Engineer: Which surface does the binder cover on the target, the bacterial HypC/HybG/HupF family hydrogenase formation chaperone?

Analyst: A patch formed by beta strands, a nearby loop and the amino terminus, mixing hydrophobic and polar side chains. All structures and binding effects here are computed, and none is measured.

Engineer: The target sequence is: MCLGIPMQVLDVDGFVARCEARGIQRDVSLFLLQDEALTPGDFVMVHVGYAIQKMSEQEARSAWELYDEMLGQLEGGSVDA

The starting nanobody is: DVQLQESGGGLVQAGGSLRLSCAASGSSGIIVLQGWWRQAPGKEREFVARINLLGLPSLADSVKGRFTISIDSAENTLALQMNRLKPEDTAVYYCFAFNTKLYWGQGTQVTVSS

Predicted complex (target, then binder):
């Protein structure tokens, strides 16, 4: 189940984190995860500019593998059709 | 827009239990995260519990083992079961819901006497 985009925390300043996925960086609000101790290197699920769940590295990798599999199937299907 | 209304607050003796409910009306879109925060007199609002749309809960360390968060999707209500209440749990309890916007309820008072 994909609730949003997994991103890696690069830096934290208060309740805002600079996060990265696939070479794209975004500022992400940590307001909804104030009880979590987030540090650079941690992973979060991002939805509509908010981090909504802390993720393990394996969880983030698995989510991206699923996205990549789905994209490969769509690209293959689109080319054939 | 979503409007949230808490209920179930009240006065209870230490060691007792209360069940809070949060009813949502005017629903629009999928709620991806919902939960409870509380605010004691003279203190900042603090996290209590949240649950995502997959039913995965997270609770503050201070309430783990005593509080349980759940969703009744048939009744479109969020619940917080509070057991073994302590005077330190005295606060106004606010529910929240997040889809593309963050919504808050008006709060319900919980008072735990010793």
């Amino acid at each position: 189940m994909c609730l949003g985009i997994p991103m890696q925390v690069l830096d934290v300043d208060g309740f805002v984190a600079r996060c990265e996925a696939r070479g794209i960086q975004r500022d992400v609000s940590l307001f909804l995860l104030q009880d979590e101790a987030l540090t650079p290197g941690d992973f979060v699920m991002v939805h509509v500019g908010y981090a909504i769940q802390k993720m393990s590295e394996q969880e983030a990798r698995s989510a991206w593998e699923l996205y990549d599999e789905m994209l490969g199937q769509l690209e293959g299907g689109s080319v054939d059709a | 827009d979503v409007q949230l209304q808490e209920s179930g607050g009240g006065l209870v003796q230490a060691g007792g239990s209360l069940r809070l409910s949060c009813a949502a009306s005017g629903s629009s879109g999928i709620i991806v995260l919902q939960g409870w925060w509380r605010q004691a007199p003279g203190k900042e609002r603090e996290f209590v519990a949240r649950i995502n749309l997959l039913g995965l809960p997270s609770l503050a360390d201070s309430v783990k083992g005593r509080f349980t968060i759940s969703i009744d999707s048939a009744e479109n209500t969020l619940a917080l079961q509070m057991n073994r209440l302590k005077p330190e749990d005295t606060a106004v309890y606010y529910c929240f819901a997040f889809n593309t916007k963050l919504y808050w309820g008006q709060g319900t008072q919980v008072t735990v006497s010793s």

Numbering runs sequentially along each chain, without an antibody scheme. Is binding predicted to be lost with isoleucine in place of Arg50, in the binder's CDR2?

Analyst: Yes, predicted binding declines. The mutation trades a long, positive side chain for a branched hydrocarbon. Neither the starting design nor this variant has a reliable placement on the target, so contacts cannot explain the decline.

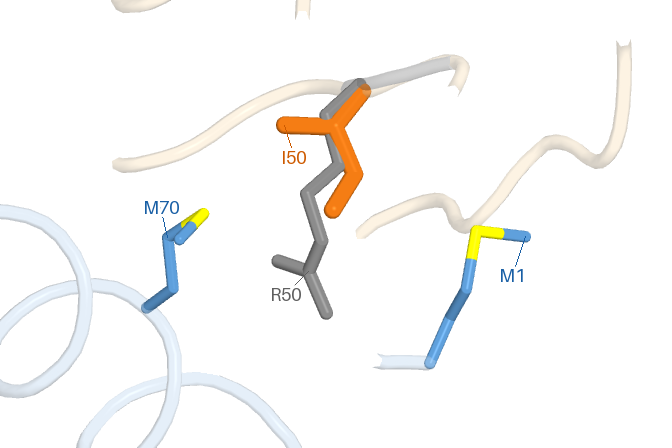
Isoleucine (orange) in place of Arg50 (gray), near target Met1 and Met70 (blue), with the old binder laid onto the new pose. Dashes in these pictures mark polar contacts in a single prediction; a bond that most other predictions lack is treated as absent in the text.

Engineer: Might a variant with methionine in place of Leu54 in CDR2 and valine in place of Phe98 in CDR3 be expected to bind more poorly?

Analyst: Yes, poorer binding is expected. One side chain becomes more flexible and the other loses its aromatic ring. The pose remains uncertain, and the two effects cannot be separated.

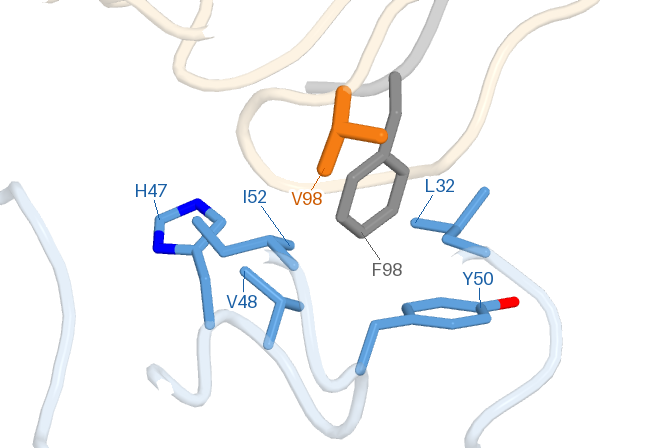
Valine in place of Phe98, with target Leu32, His47, Tyr50 and Ile52.

Engineer: Relative to the starting design, is the binder modelled as tighter or looser with leucine in place of Arg50 and aspartate in place of Ser58, both in CDR2?

Analyst: Looser, by prediction. Together they remove a positive charge and add a negative one, which may suit this acidic target poorly. Without a dependable pose, that is only an inference.

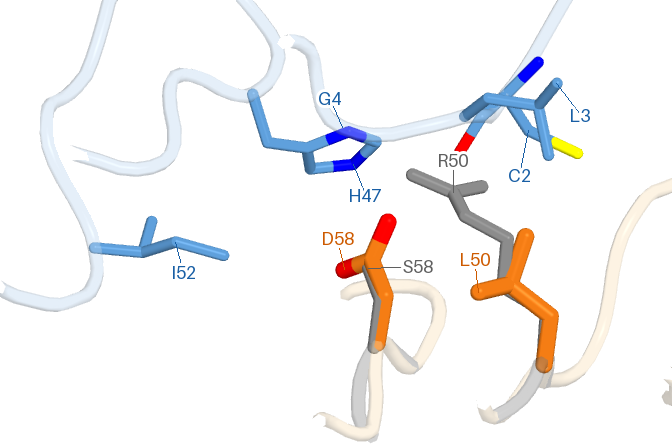
Leucine in place of Arg50 and aspartate in place of Ser58, near target Leu3, His47 and Ile52, with the old binder laid onto the new pose.

Engineer: Does predicted binding fall with arginine in place of Asn52 in CDR2 and histidine in place of Asn99 in CDR3?

Analyst: Yes, it is predicted to fall. Two compact amides give way to bulkier groups, and no clear binding arrangement emerges. Adding positive charge is evidently not enough in this combination.

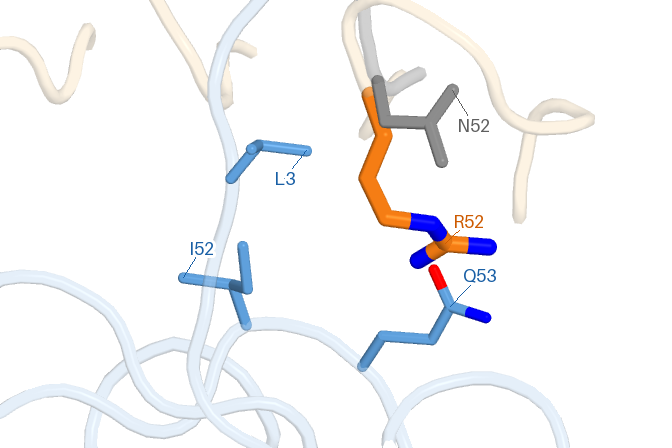
Arginine in place of Asn52, with target Leu3, Ile52 and Gln53.

Engineer: Should we expect poorer binding with isoleucine in place of the binder's Leu33, in CDR1?

Analyst: Yes, it should bind more poorly. Isoleucine is the same size but branches nearer the backbone. Shape may therefore matter here, though there are no trustworthy contacts to show how.

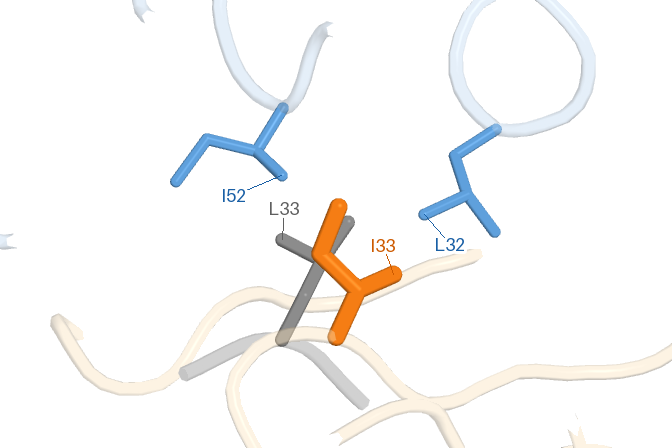
Isoleucine in place of binder Leu33, with target Leu32 and Ile52.

Engineer: In CDR3, do methionine in place of Phe96 and serine in place of Leu102 make a tighter or a looser predicted binder?

Analyst: A looser one, as modelled. The pair gives up a ring and a hydrophobic side chain, but the placement is still unresolved and neither can be singled out. The starting design remains the best design so far.

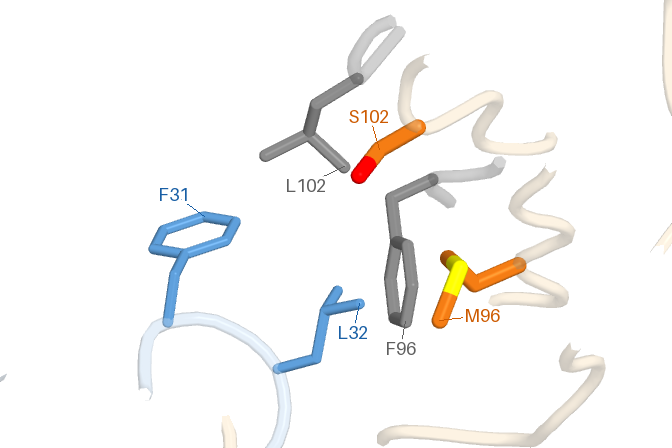
Methionine in place of Phe96 and serine in place of Leu102, with target Phe31 and Leu32.

Engineer: Is binding predicted to be lost with tyrosine in place of Leu53 and glycine in place of Ser58, both in the binder's CDR2?

Analyst: No, a gain is predicted, and a confident pose appears. Binder Tyr53 rests against target Leu3, while Gly58 just grazes target Asp35. The broad ring plausibly covers that leucine well, and glycine may leave room beside the acidic loop, but this step cannot divide the credit. Both carry forward in the best design so far.

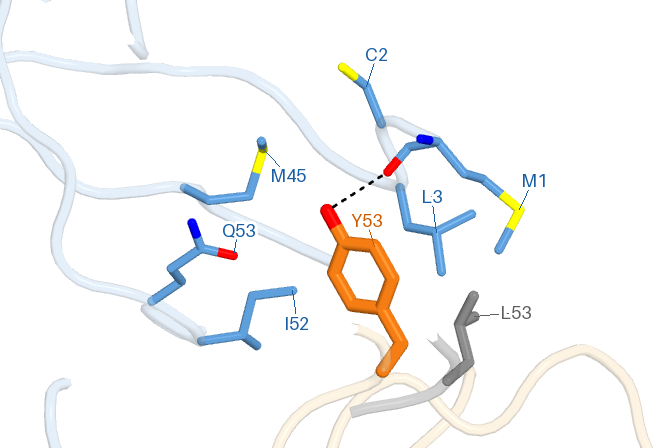
Tyrosine in place of Leu53, with target Met1, Leu3, Ile52 and Gln53.

Engineer: Staying in CDR2, might phenylalanine in place of Leu54 and asparagine in place of Gly58 be expected to weaken binding?

Analyst: Yes, weaker binding is expected. Beforehand, binder Leu54 brushes target Gln53 and Gly58 brushes target Asp35; afterwards, the pose is uncertain. Both replacements are larger, so crowding at the rim of the interface is one possible cause.

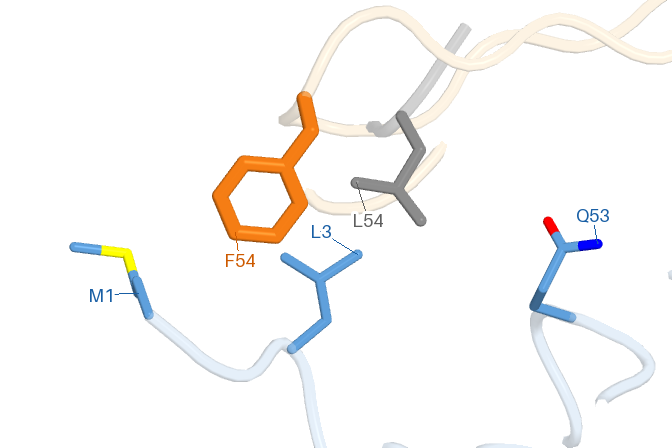
Phenylalanine in place of Leu54, with target Met1, Leu3 and Gln53.

Engineer: Against the best design so far, is the prediction tighter or looser with leucine in place of Val32 in CDR1 and histidine in place of Phe98 in CDR3?

Analyst: The prediction is much looser. Binder Val32 sits against target Leu3, His47 and Ile52, and Phe98 against target Leu32, His47, Tyr50 and Ile52. The variant has no reliable pose. Extra bulk at one position or a smaller, polar ring at the other could disrupt this shared patch.

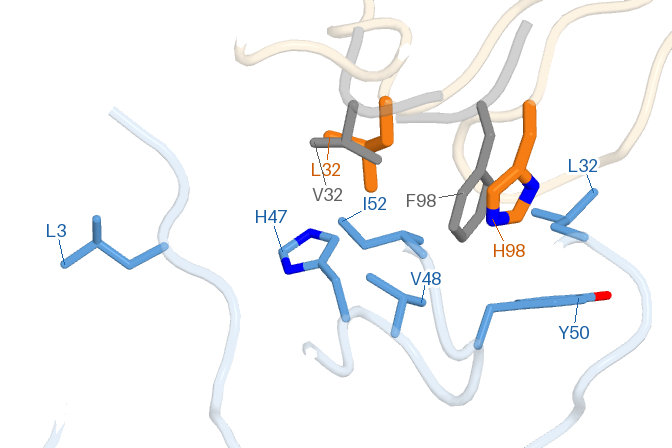
Leucine in place of Val32 and histidine in place of Phe98, with target Leu3, Leu32, His47, Tyr50 and Ile52.

Engineer: Is predicted binding lost with methionine in place of Phe98 and isoleucine in place of Thr100, both in CDR3?

Analyst: Yes, predicted binding declines sharply, and the placement becomes unclear. Methionine is hydrophobic but lacks the flat face that Phe98 presents to the target. Binder Thr100 only skims target His47 and Val48, yet the larger isoleucine could contribute too.

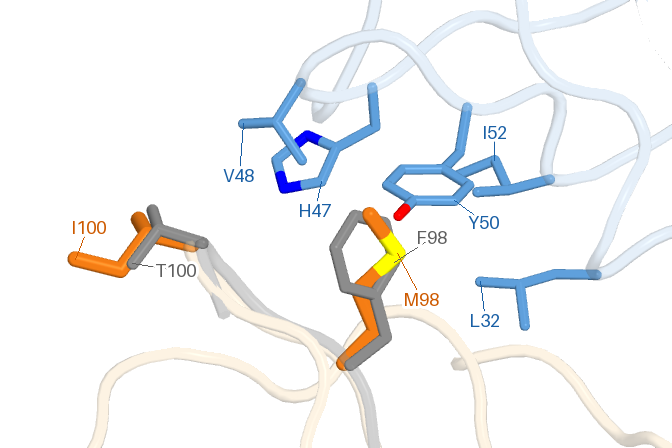
Methionine in place of Phe98 and isoleucine in place of Thr100, with target Leu32, His47, Val48 and Tyr50.

Engineer: Might the variant with isoleucine in place of Leu102, in CDR3, be expected to bind more poorly?

Analyst: No; it should bind better. Leucine packs against target Leu32, while isoleucine keeps that contact and also meets target Tyr50. Its different branching seems to fit these neighbours better. Binder Arg50 stops packing against target Leu33, but Ile102 carries forward in the best design so far.

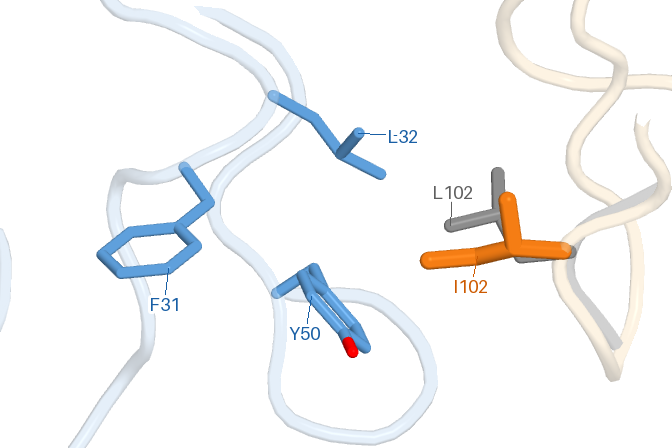
Isoleucine in place of Leu102, with target Phe31, Leu32 and Tyr50.

Engineer: With valine in place of Phe98 as the only mutation, is the modelled binding tighter or looser?

Analyst: Far looser in the model, with no settled pose. This step isolates the CDR3 position. Valine is probably too short to span target Leu32, His47, Tyr50 and Ile52 as the ring does, so hydrophobicity alone appears insufficient.

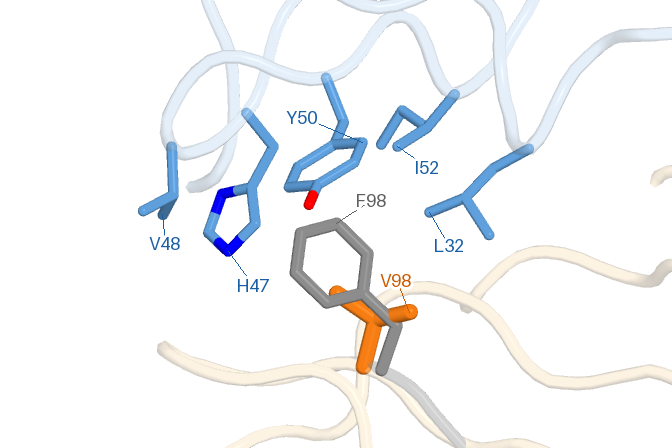
Valine in place of Phe98, with target Leu32, His47, Tyr50 and Ile52.

Engineer: Is a loss of binding predicted with tyrosine in place of the binder's Leu33 in CDR1 and histidine in place of Phe98 in CDR3?

Analyst: Yes, a large predicted loss. Binder Leu33 nestles against target Leu32 and Ile52, both of which also touch Phe98. After the mutations, no dependable pose remains. Tyrosine may overfill the space, or histidine may cover it poorly.

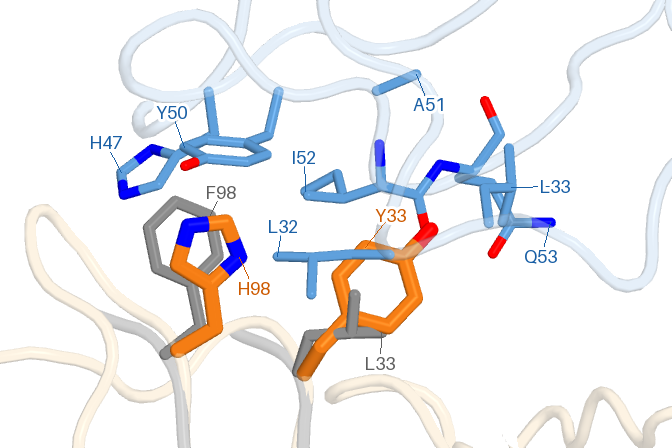
Tyrosine in place of binder Leu33 and histidine in place of Phe98, near target Leu32, His47, Tyr50 and Ile52, with the variant laid onto the earlier pose.

Engineer: Would threonine in place of Ser28, in CDR1, be expected to bind more poorly?

Analyst: No; predicted binding is similar. Neither residue makes a lasting contact with the target, so the added methyl has little to act on. Binder Arg50 regains its packing against target Leu33 without evident benefit, and serine stays.

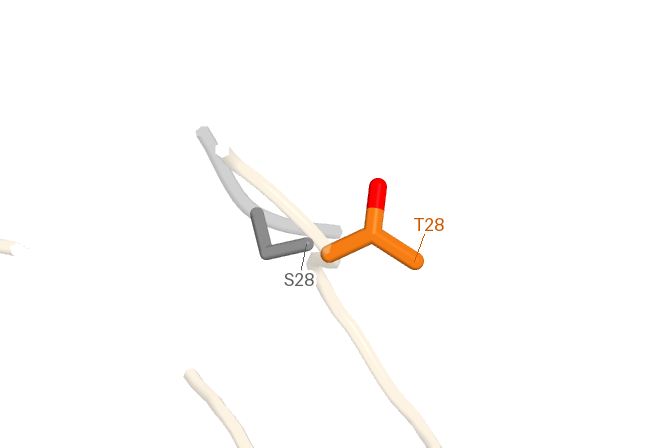
Threonine in place of Ser28, with no target residue close enough to be drawn.

Engineer: Is the variant with tyrosine in place of the binder's Leu33 in CDR1 and aspartate in place of Gly58 in CDR2 a tighter or a looser predicted binder?

Analyst: Much looser, as computed, and its pose is unreliable even with Phe98 intact. Tyrosine may be too large for leucine's place against target Leu32 and Ile52. Aspartate could also be repelled by target Asp35, which the glycine lightly touches. Either could account for it.

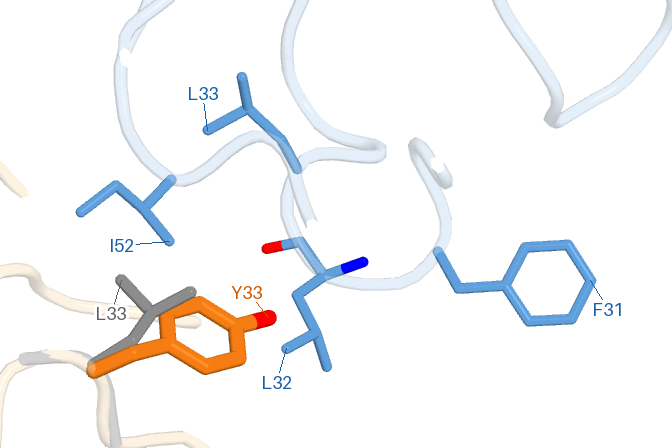
Tyrosine in place of binder Leu33, near target Phe31, Leu32 and Ile52, with the variant laid onto the earlier pose.

Engineer: Is binding predicted to be lost with tyrosine in place of Phe98, in CDR3?

Analyst: Yes, predicted binding drops steeply, and the pose is no longer secure. The only addition is a hydroxyl. The space among target Leu32, His47, Tyr50 and Ile52 may lack room or a hydrogen-bond partner for it. With the valine result, this suggests a close fit to phenylalanine itself.

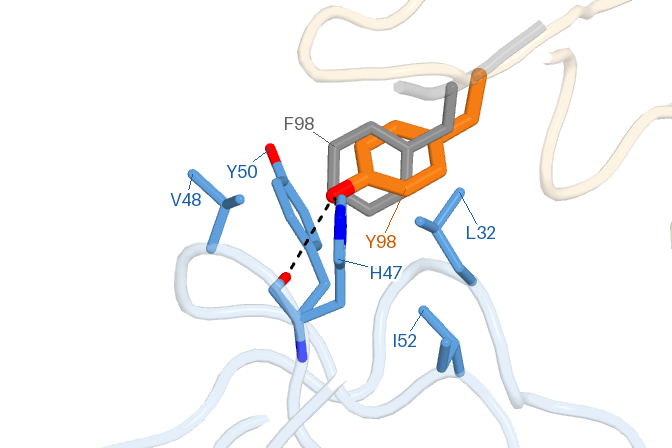
Tyrosine in place of Phe98, with target Leu32, His47, Tyr50 and Ile52.

Engineer: Might valine in place of Phe96 and aspartate in place of Asn99, both in CDR3, be expected to give poorer binding?

Analyst: No; it should bind far better. Binder Phe96 touches target Leu32, whereas valine has no steady contact, and Asp99 keeps the backbone hydrogen bond to target His47 that asparagine makes.

The new contacts lie elsewhere. Binder Trp37, in the framework, now packs against target Leu32. Binder Asn52 hydrogen-bonds to the backbone of target Ile52, and binder Tyr53 also leans on that isoleucine. Removing the ring may let the surfaces settle together, or the new charge may help; neither mutation is tested alone. Both carry forward in the best design so far.

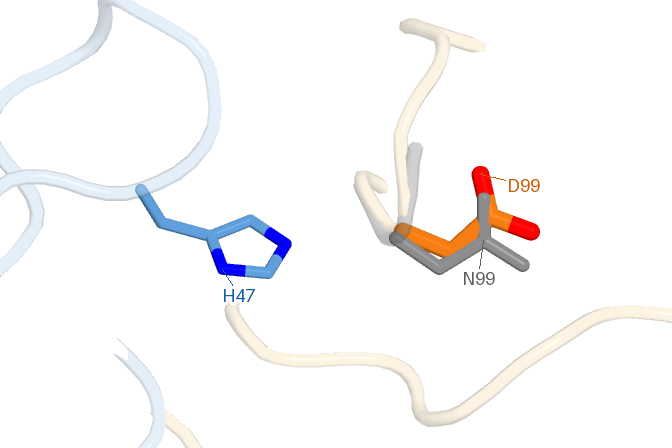
Aspartate in place of Asn99, with target His47.

Engineer: Relative to that design, is predicted binding tighter or looser with asparagine in place of Arg50 and phenylalanine in place of Asn52, both in CDR2?

Analyst: Predicted binding is far looser, with no convincing pose. Binder Arg50 forms salt bridges with target Asp35 and Glu36, which a short, neutral asparagine cannot make. Phenylalanine's side chain likewise cannot supply a hydrogen bond to the backbone of target Ile52. Their separate costs are unknown.

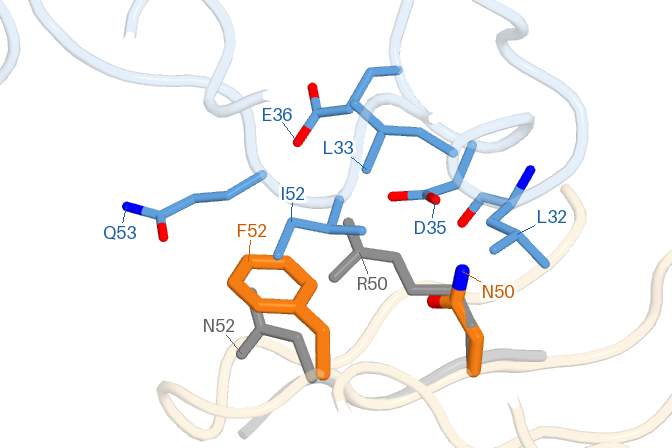
Asparagine in place of Arg50 and phenylalanine in place of Asn52, near target Asp35, Glu36 and Ile52, with the variant laid onto the earlier pose.

Engineer: Which design comes out best overall?

Analyst: The one carrying Tyr53, Gly58, Val96, Asp99 and Ile102. It has a confident modelled interface and is predicted to bind far better than the starting design.

Its sequence is: DVQLQESGGGLVQAGGSLRLSCAASGSSGIIVLQGWWRQAPGKEREFVARINYLGLPGLADSVKGRFTISIDSAENTLALQMNRLKPEDTAVYYCVAFDTKIYWGQGTQVTVSS

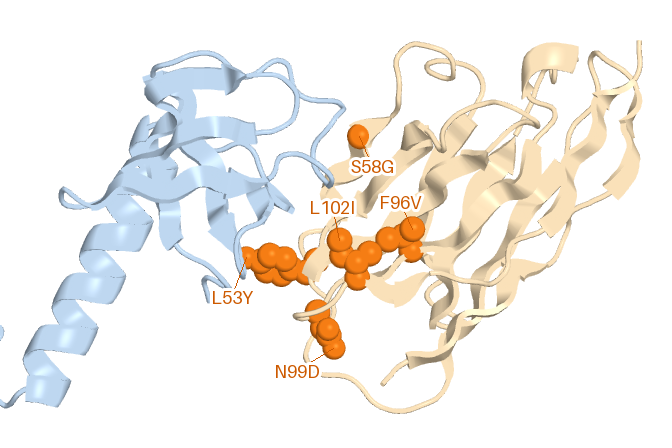
The whole final complex, with the target pale blue, the binder pale orange and side chains that differ from the start as orange spheres.

Engineer: What does this target want from a binder?

Analyst: The predictions favor closely fitted hydrophobic side chains over target Leu3, Phe31, Leu32, His47, Tyr50 and Ile52. Binder Phe98 has the clearest support, alongside Val32, Leu33 and Ile102. Binder Ile30 and Tyr53 cover target Leu3, while framework Trp37 and Trp104 meet target Phe31.

Around that core, they favor a long, positive side chain at binder position 50, facing target Asp35 and Glu36, and a compact hydrogen-bonding one at 52. Valine at 96 with aspartate at 99 is favored as a pair.

They argue against shrinking Phe98 or making it polar and, less firmly, against removing Arg50's charge or reshaping binder Leu33. Added bulk at binder positions 32, 52, 54 and 58 also fares poorly in the predictions, though that evidence comes only from paired mutations.